User: Which surface of the conjugal transfer protein TraR from Nitrospirota does this nanobody cover?

Target, possibly one domain of the protein: MKKTERKKLAEKIAFEIDEVKRHITLMEEAAKLLSPECSSGRSSRKEMIRAKSTSEGELRSAKVRINKLERALKKIDAPDFGICFICEQAIPVARLMEMPETTRCIKCEDE

Starting nanobody: DVQLVESGGGLVQPGGSLRLSCAASESSSSSSVMAWYRQGPGEQRELVAVILSNGVTLYADSVKGRFTISRDNAKNMVYLLMSNLRPEDTAVYYCNRGFGSPWGQGTQVTVSS

In silico complex, binder last:
């Protein structure tokens, strides 16, 4: 990986960390202060449960992603950064630019 | 940076309606959570409505039944339809992607007799 490509990837990871932090903060605030519109009496409780479950799932996914991004940023200068964990081949730069937290190449992703 | 531009505010009589618009400069976060906030004169900014990535909508008690948040991902637009407006709804309205995100100029809504 070229020095300039590594620098661009680090900047993208830092940007994504900030975006995910904002998303987490907003979802936590929404959980405290807001609630779903109750438009139907019979389905109101189901809508409340669905909204809470969706919000909790999104929050968990965001926390997982932030952890992966932070680890990638710490390791970006490591010799094994961008090497597939499964097959030990180089992960294409285009894939690292799209998903910097990945530790697997596309072929190994399903395994 | 994603830039957000609010529009659609104005002066209306009590009981009136307005639709606020929030335009995003980029589409890279079309599945992200979007919010409307408002800040009345001498008040702190408060969260009013949120639309989650799967389309679930949440509202402050003060606006339930009167305000509707919606999204058009193809146009990178988020809307706030406000109906049955009251003088207490007078505020600058902001769309935002969450805490720490840059705030736009907002759009003024004034509800007055």
């Amino acid at each position: 990986m070229k020095k300039t490509e590594r620098k661009k990837l680090a900047e993208k990871i830092a940007f994504e960390i900030d975006e995910v932090k904002r998303h987490i903060t907003l979802m936590e605030e929404a959980a405290k202060l807001l609630s779903p519109e109750c438009s139907s009496g019979r389905s109101s409780r189901k809508e409340m449960i669905r909204a809470k479950s969706t919000s909790e799932g999104e929050l968990r996914s965001a926390k997982v992603r932030i952890n992966k991004l932070e680890r990638a940023l710490k390791k970006i200068d490591a010799p094994d950064f961008g090497i597939c964990f499964i097959c030990e081949q180089a992960i294409p730069v285009a894939r690292l630019m799209e998903m910097p937290e990945t530790t697997r190449c596309i072929k190994c992703e399903d395994e | 940076d994603v830039q957000l531009v609010e529009s659609g505010g104005g002066l209306v009589q009590p009981g009136g309606s307005l639709r606020l618009s929030c335009a995003a400069s980029e589409s890279s976060s079309s599945s992200s959570v979007m919010a409307w906030y408002r800040q009345g004169p001498g008040e702190q900014r408060e969260l009013v409505a949120v639309i989650l990535s799967n389309g679930v909508t949440l509202y402050a008690d003060s606006v339930k039944g009167r305000f509707t948040i919606s999204r058009d991902n193809a146009k990178n637009m988020v809307y706030l339809l406000m109906s049955n407006l009251r003088p207490e709804d007078t505020a600058v309205y902001y769309c935002n992607r969450g805490f720490g995100s840059p705030w736009g100029q907002g759009t003024q809504v004034t509800v007055s007799s």

Model: It covers a helical face running from target E19 to L33, the loop from L34 to E37, and part of another helix around S55 and E58. Hydrophobic L26, A30 and L34 lie among polar and charged neighbors. Numbering is sequential along each chain, without an antibody scheme. All structures and binding changes here come from computation, with nothing measured in the lab.

User: The first variant has V33I, Y59L and G98F. Binder V33 rests on target H23 and L26, Y59 meets E37 and bonds backbone to backbone with S35, and G98 grazes R22 and L26. Is predicted binding stronger, weaker or unchanged?

Model: Weaker, so the starting design remains the current lead. No reliable pose emerges. Extra bulk at 33 and 98 may crowd the helix, but the three mutations cannot be separated.

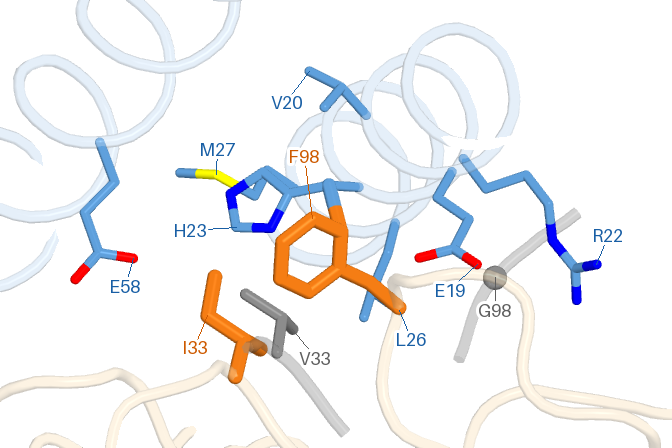
V33I and G98F near target R22, H23 and L26, with old side chains gray, new ones orange and target residues blue. Throughout, dashed lines are the polar contacts of just the one model drawn; the text counts only contacts that most of the models share.

User: Binder L52 lies against target S55, and G98 skims R22 and L26. With L52E and G98S, is the predicted hold any different?

Model: Yes, it holds better, and both mutations carry forward. E52 hydrogen-bonds to target S55, despite the like charge of nearby E58. S98 touches R22 and bonds to H23. Binder N54, R97 and F99 gain hydrogen bonds involving backbone, while Y37 loses its bond to E29. Matching polar side chains to polar partners plausibly helps.

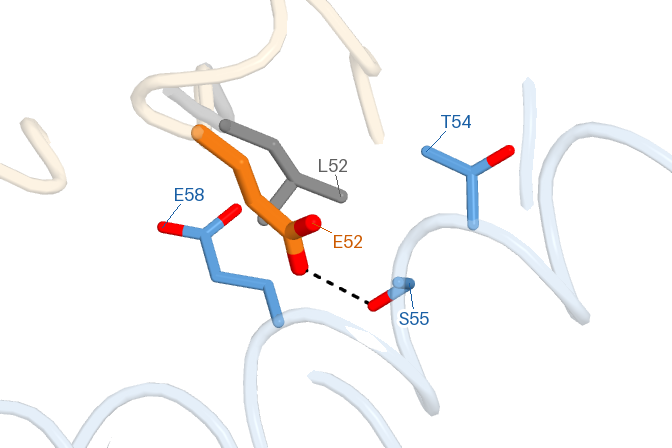
L52E beside target T54, S55 and E58.

User: Binder S53 hydrogen-bonds to target E58, and Y59 lies along S35 and E37. Is predicted binding preserved with S53H and Y59D?

Model: No, it falls sharply, and the binder has no dependable placement. Aspartate could be repelled by target E37, or histidine could fit poorly near E58.

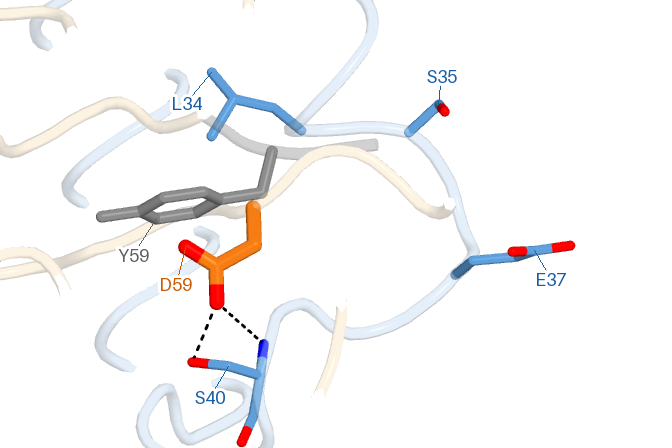
Y59D near target L34, S35 and E37.

User: In the current lead, binder V33 contacts target L26 and M27, while N54 bonds to E58 and the T54 backbone. Does V33P with N54S retain less predicted affinity?

Model: No, it holds more, and this becomes the current lead. P33 spans target H23, L26 and M27, and S54 bonds to E58 through its backbone. Binder S32 also reaches H23 and L58 reaches A30, though R97 and F99 lose their backbone bonds. Proline's compact ring may seat CDR1 against the helix, but the credit belongs to the pair.

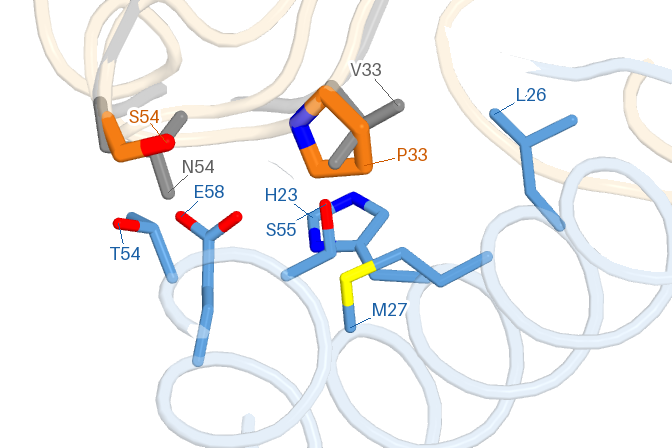
V33P and N54S with target H23, L26, M27, T54 and E58.

User: Binder R97 forms a salt bridge with target E19 and bonds to H23; G100 has no lasting contact. Where do predictions place R97M with G100N: stronger, weaker or unchanged?

Model: Unchanged, and the current lead stays. Neither new residue engages the target consistently, so the salt bridge appears dispensable in this setting.

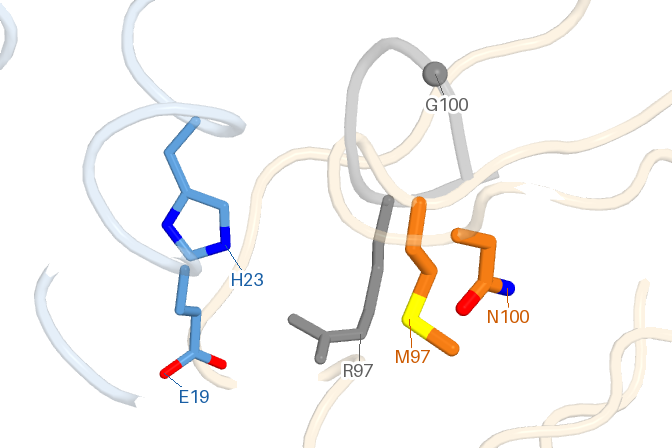
R97M and G100N with target E19 and H23.

User: The binder's S53 backbone bonds to target E58, T57 brushes P36 and E37, and F99 covers T25, L26 and E29. Do S53K, T57N and F99Y alter the modelled hold?

Model: Not really, and they are not kept. K53 preserves the backbone bond, N57 stays peripheral, and Y99 retains only T25. Binder G65 loses its bond to E37. The broader contact of F99 seems to matter little.

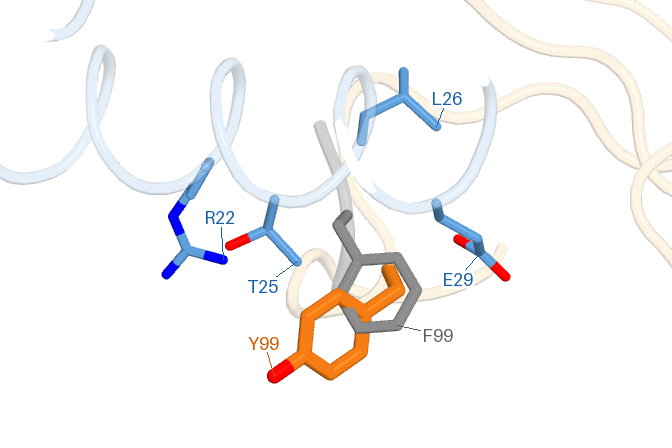
F99Y beside target T25, L26 and E29.

User: Binder S32 touches target H23, and P33 covers H23, L26 and M27. Is binding expected to be preserved with S32A and P33G?

Model: No, it is reduced. A32 still meets H23, but G33 only grazes H23 and L26. Losing the ring probably costs both nonpolar contact and loop rigidity.

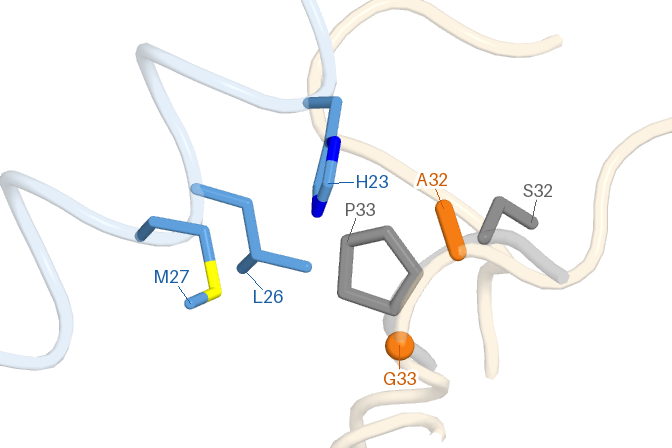
S32A and P33G facing target H23, L26 and M27.

User: Next is S53K with L58I. The binder's S53 backbone bonds to target E58, and L58 nestles against A30, L34, S35 and P36. Is predicted affinity lower than the current lead's?

Model: Yes, much lower. K53 keeps its bond, but I58 contacts only L33 and L34. Binder L47 loses A30, K64 loses its bond to P36, and F99 loses T25. Since S53K was tolerated earlier, L58I is the likelier cause: branching nearer the backbone may fit this loop badly.

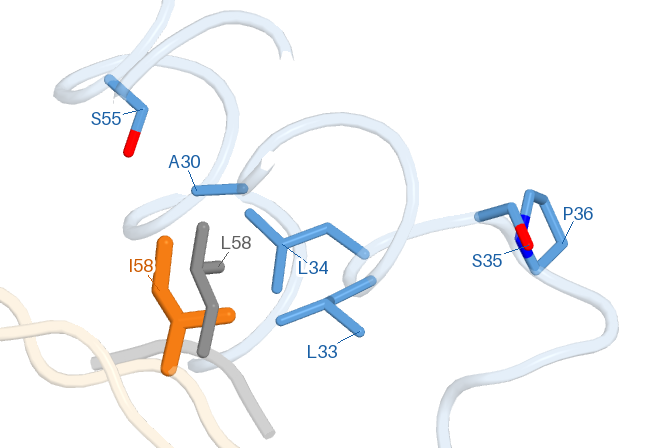
L58I among target A30, L33, L34, S35 and P36.

User: Binder Y59 pairs with the target's S35 backbone and touches E37, while R97 engages E19 and H23. Are Y59D and R97H predicted to strengthen binding, weaken it or leave it alone?

Model: Weaken it. D59 keeps the backbone bond but puts negative charge beside E37. H97 only brushes H23 and L26, and binder P33 loses M27. The salt bridge was expendable before, so repulsion at 59 is a reasonable suspect.

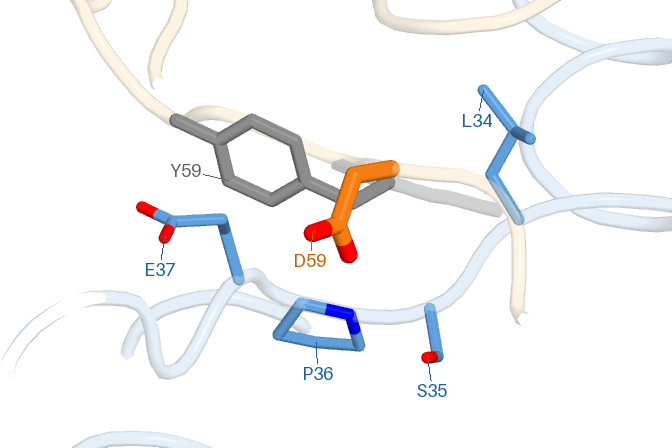
Y59D alongside target S35, P36 and E37.

User: What about Y59P with S101T? Binder Y59 has its S35 bond and E37 contact, and S101 just reaches target R22. Does the predicted hold change?

Model: Yes, it loses hold badly, with no trustworthy pose. Proline has no backbone NH to donate and restricts the chain's shape, which could disrupt pairing with S35. S101T may also contribute.

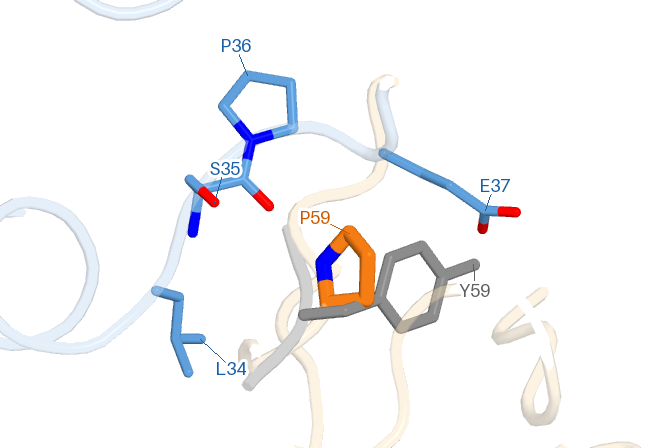
Y59P laid onto the earlier design's pose, near target S35, P36 and E37.

User: Binder S28 makes no stable contact, the S53 backbone bonds to target E58, and F99 covers T25, L26 and E29. Is predicted binding preserved with S28I, S53P and F99S?

Model: Preserved and improved, so all three join the current lead. I28 stays unengaged, P53 skims E58, and S99 only brushes T25 and E29. Elsewhere, binder S32 bonds to H23, Y37 regains E29 and V50 reaches L26, while L58 loses A30. The mutated residues' own contacts do not explain the gain; the binder may settle better as a whole.

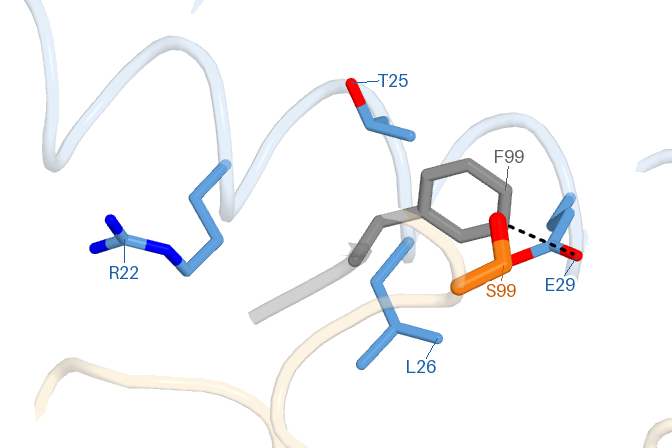
F99S near target T25, L26 and E29.

User: Binder P33 sits on target H23, L26 and M27, and S54 both touches and hydrogen-bonds to E58. Does P33E with S54R retain less predicted affinity?

Model: Yes, far less, and no convincing pose forms. Glutamate may be costly to bury against L26 and M27, and arginine may be too long for the position despite complementing E58's charge.

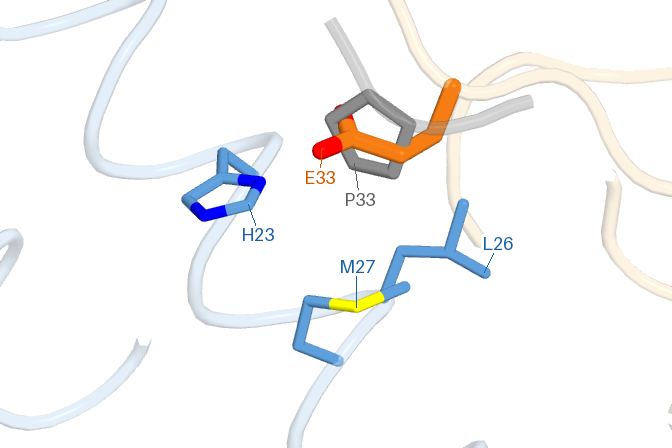
P33E facing target H23, L26 and M27.

User: Take S31R with P33Q. Binder S31 grazes target H23, and P33 covers H23, L26 and M27. Stronger, weaker or unchanged in the prediction?

Model: Much weaker. R31 finds no consistent partner and Q33 retains only L26. Binder S32 stops lying against H23, and V50 loses A30. A flexible, polar side chain seems a poor substitute for proline here.

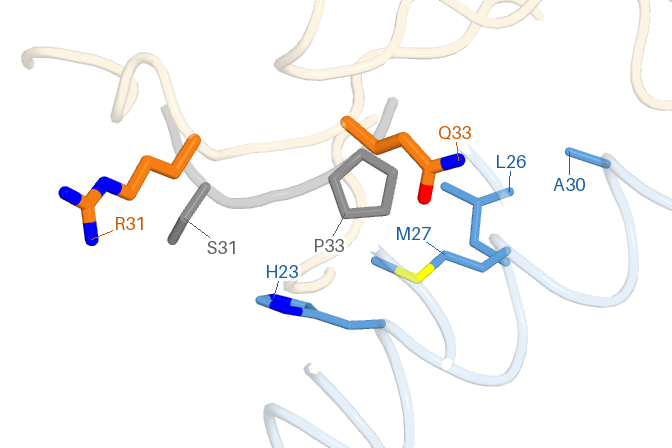
S31R and P33Q with target H23, L26, M27 and A30.

User: Binder E52 bonds to target S55 close to E58, and P53 skims E58. Would E52W with P53H change the modelled hold?

Model: Yes, it drops steeply. W52 lies against S55 and E58 without the hydrogen bond, H53 has no lasting contact, and binder S54 loses its backbone bond to E58. Removing the like charge evidently does not compensate, perhaps because the larger rings displace CDR2.

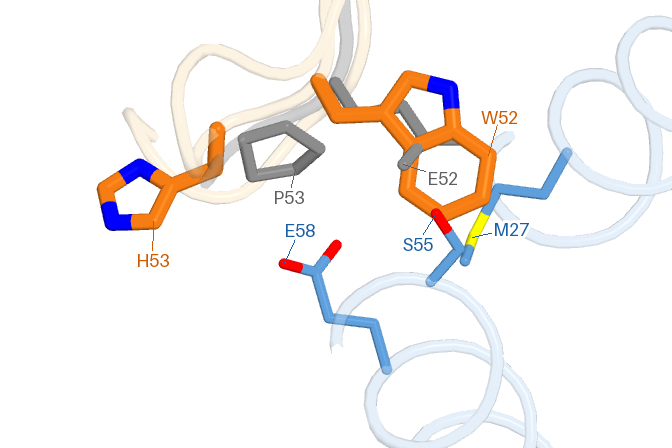
E52W and P53H near target S55 and E58.

User: Binder P53 lightly meets target E58, and V56 rests on A51 and T54. Is predicted binding preserved with P53L and V56A?

Model: No, it declines. L53 only brushes H23 and E58, and A56 no longer reliably reaches the target. Binder S98 gains L26, but S32 loses its bond to H23. Alanine is probably too short for valine's job.

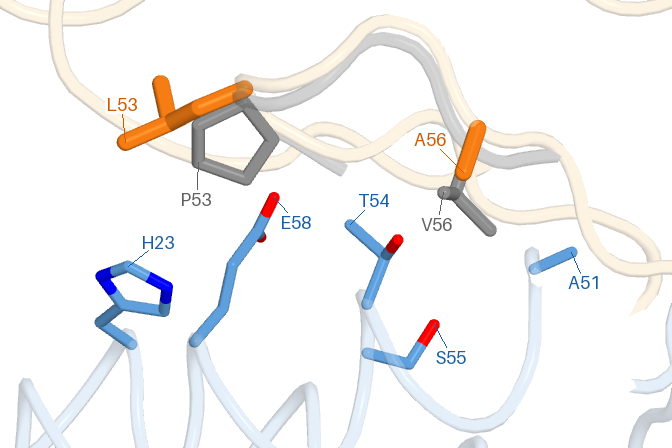
P53L and V56A with target H23, A51, T54 and E58.

User: With P53R and V56T at those same positions, facing target E58, A51 and T54, is expected affinity below the current lead's?

Model: Yes, it retains less. R53 touches E58 without forming a salt bridge, and T56 keeps only A51. Threonine resembles valine in shape, so its polarity may matter, as may losing proline's stiffness.

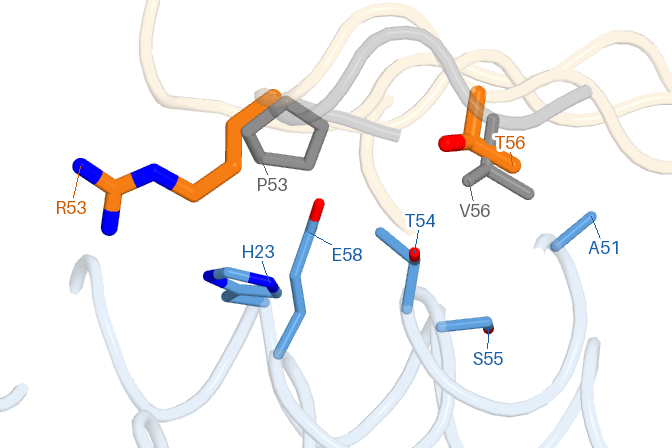
P53R and V56T with target A51, T54 and E58.

User: Binder P33 covers target H23, L26 and M27, while R97 pairs with E19 and lies against the like-charged R22. How do predictions sort P33K with R97K: stronger, weaker or unchanged?

Model: Far weaker, with the placement unresolved. K97 conserves the charge, whereas K33 brings charge to a largely nonpolar patch, making it the likelier problem.

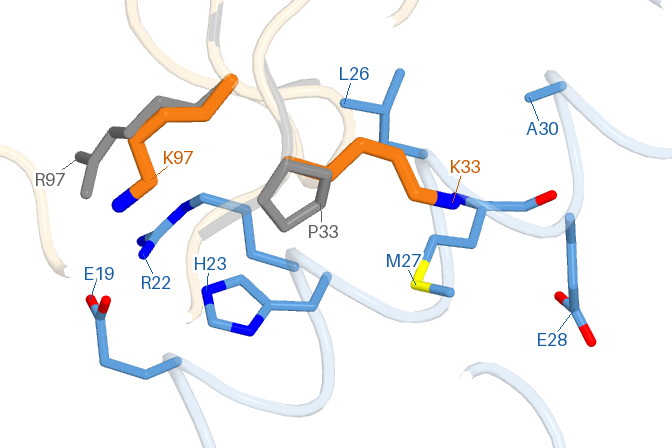
P33K and R97K laid onto the earlier design's pose, near target E19, R22, H23, L26 and M27.

User: Binder V56 contacts target A51 and T54, and Y59 meets S35 and E37. Is the predicted hold different with V56F and Y59H?

Model: Yes, it is greatly weakened. F56 trades T54 for P36 while keeping A51. H59 keeps the S35 backbone bond but loses E37, and binder E52 gains M27. An oversized ring at 56 or the lost tyrosine contact could be responsible.

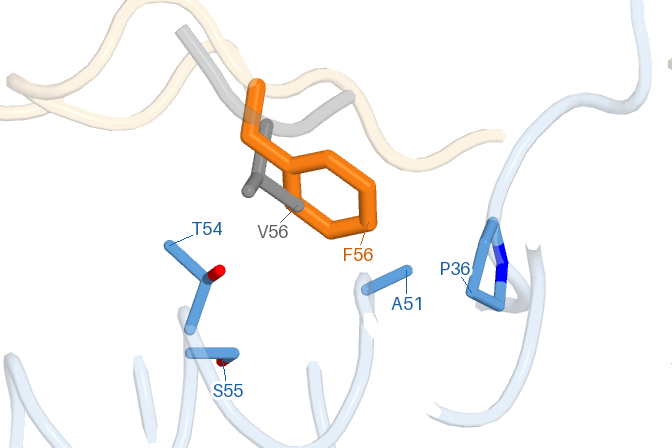
V56F among target P36, A51 and T54.

User: Which design comes out best overall?

Model: The one carrying S28I, V33P, L52E, S53P, N54S, G98S and F99S. It is predicted to bind far better than the start, with moderate confidence in its interface.

Final nanobody: DVQLVESGGGLVQPGGSLRLSCAASESISSSSPMAWYRQGPGEQRELVAVIEPSGVTLYADSVKGRFTISRDNAKNMVYLLMSNLRPEDTAVYYCNRSSGSPWGQGTQVTVSS

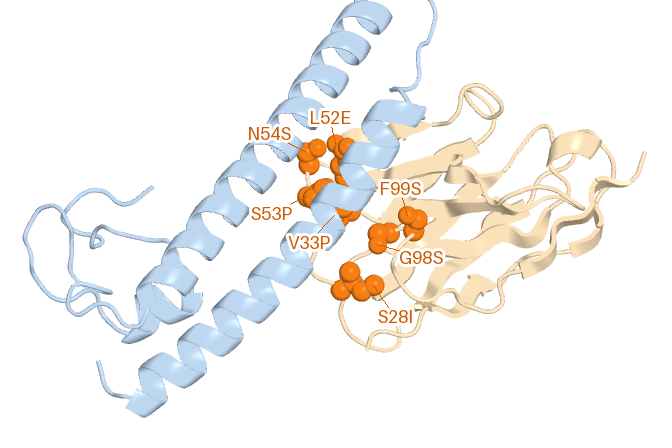
The whole final complex, with the target pale blue, the binder pale orange and side chains that differ from the start as orange spheres.

User: What does this target want from a binder?

Model: The predictions favor a snug nonpolar center: proline at binder 33 over target H23, L26 and M27, with A35, L47 and V50 covering L26, A30 and L34. They also favor leucine at 58 against the target loop, valine at 56 against A51 and T54, and tyrosine at 59 beside E37, its backbone paired with S35.

Around that center, the favored design uses hydrogen bonds: binder S32 to target H23, Y37 to E29, E52 to S55, S54 to E58, K64 to S35 and P36, and S101 to R22. Serine at 98 fits against R22, while the R97 salt bridge and an aromatic at 99 look optional.

Because mutations always came in groups, individual preferences remain inferences. The predictions argue against glycine or long polar and charged side chains at 33, isoleucine at 58, replacing Y59, especially with aspartate or proline, and large rings at 52, 53 or 56.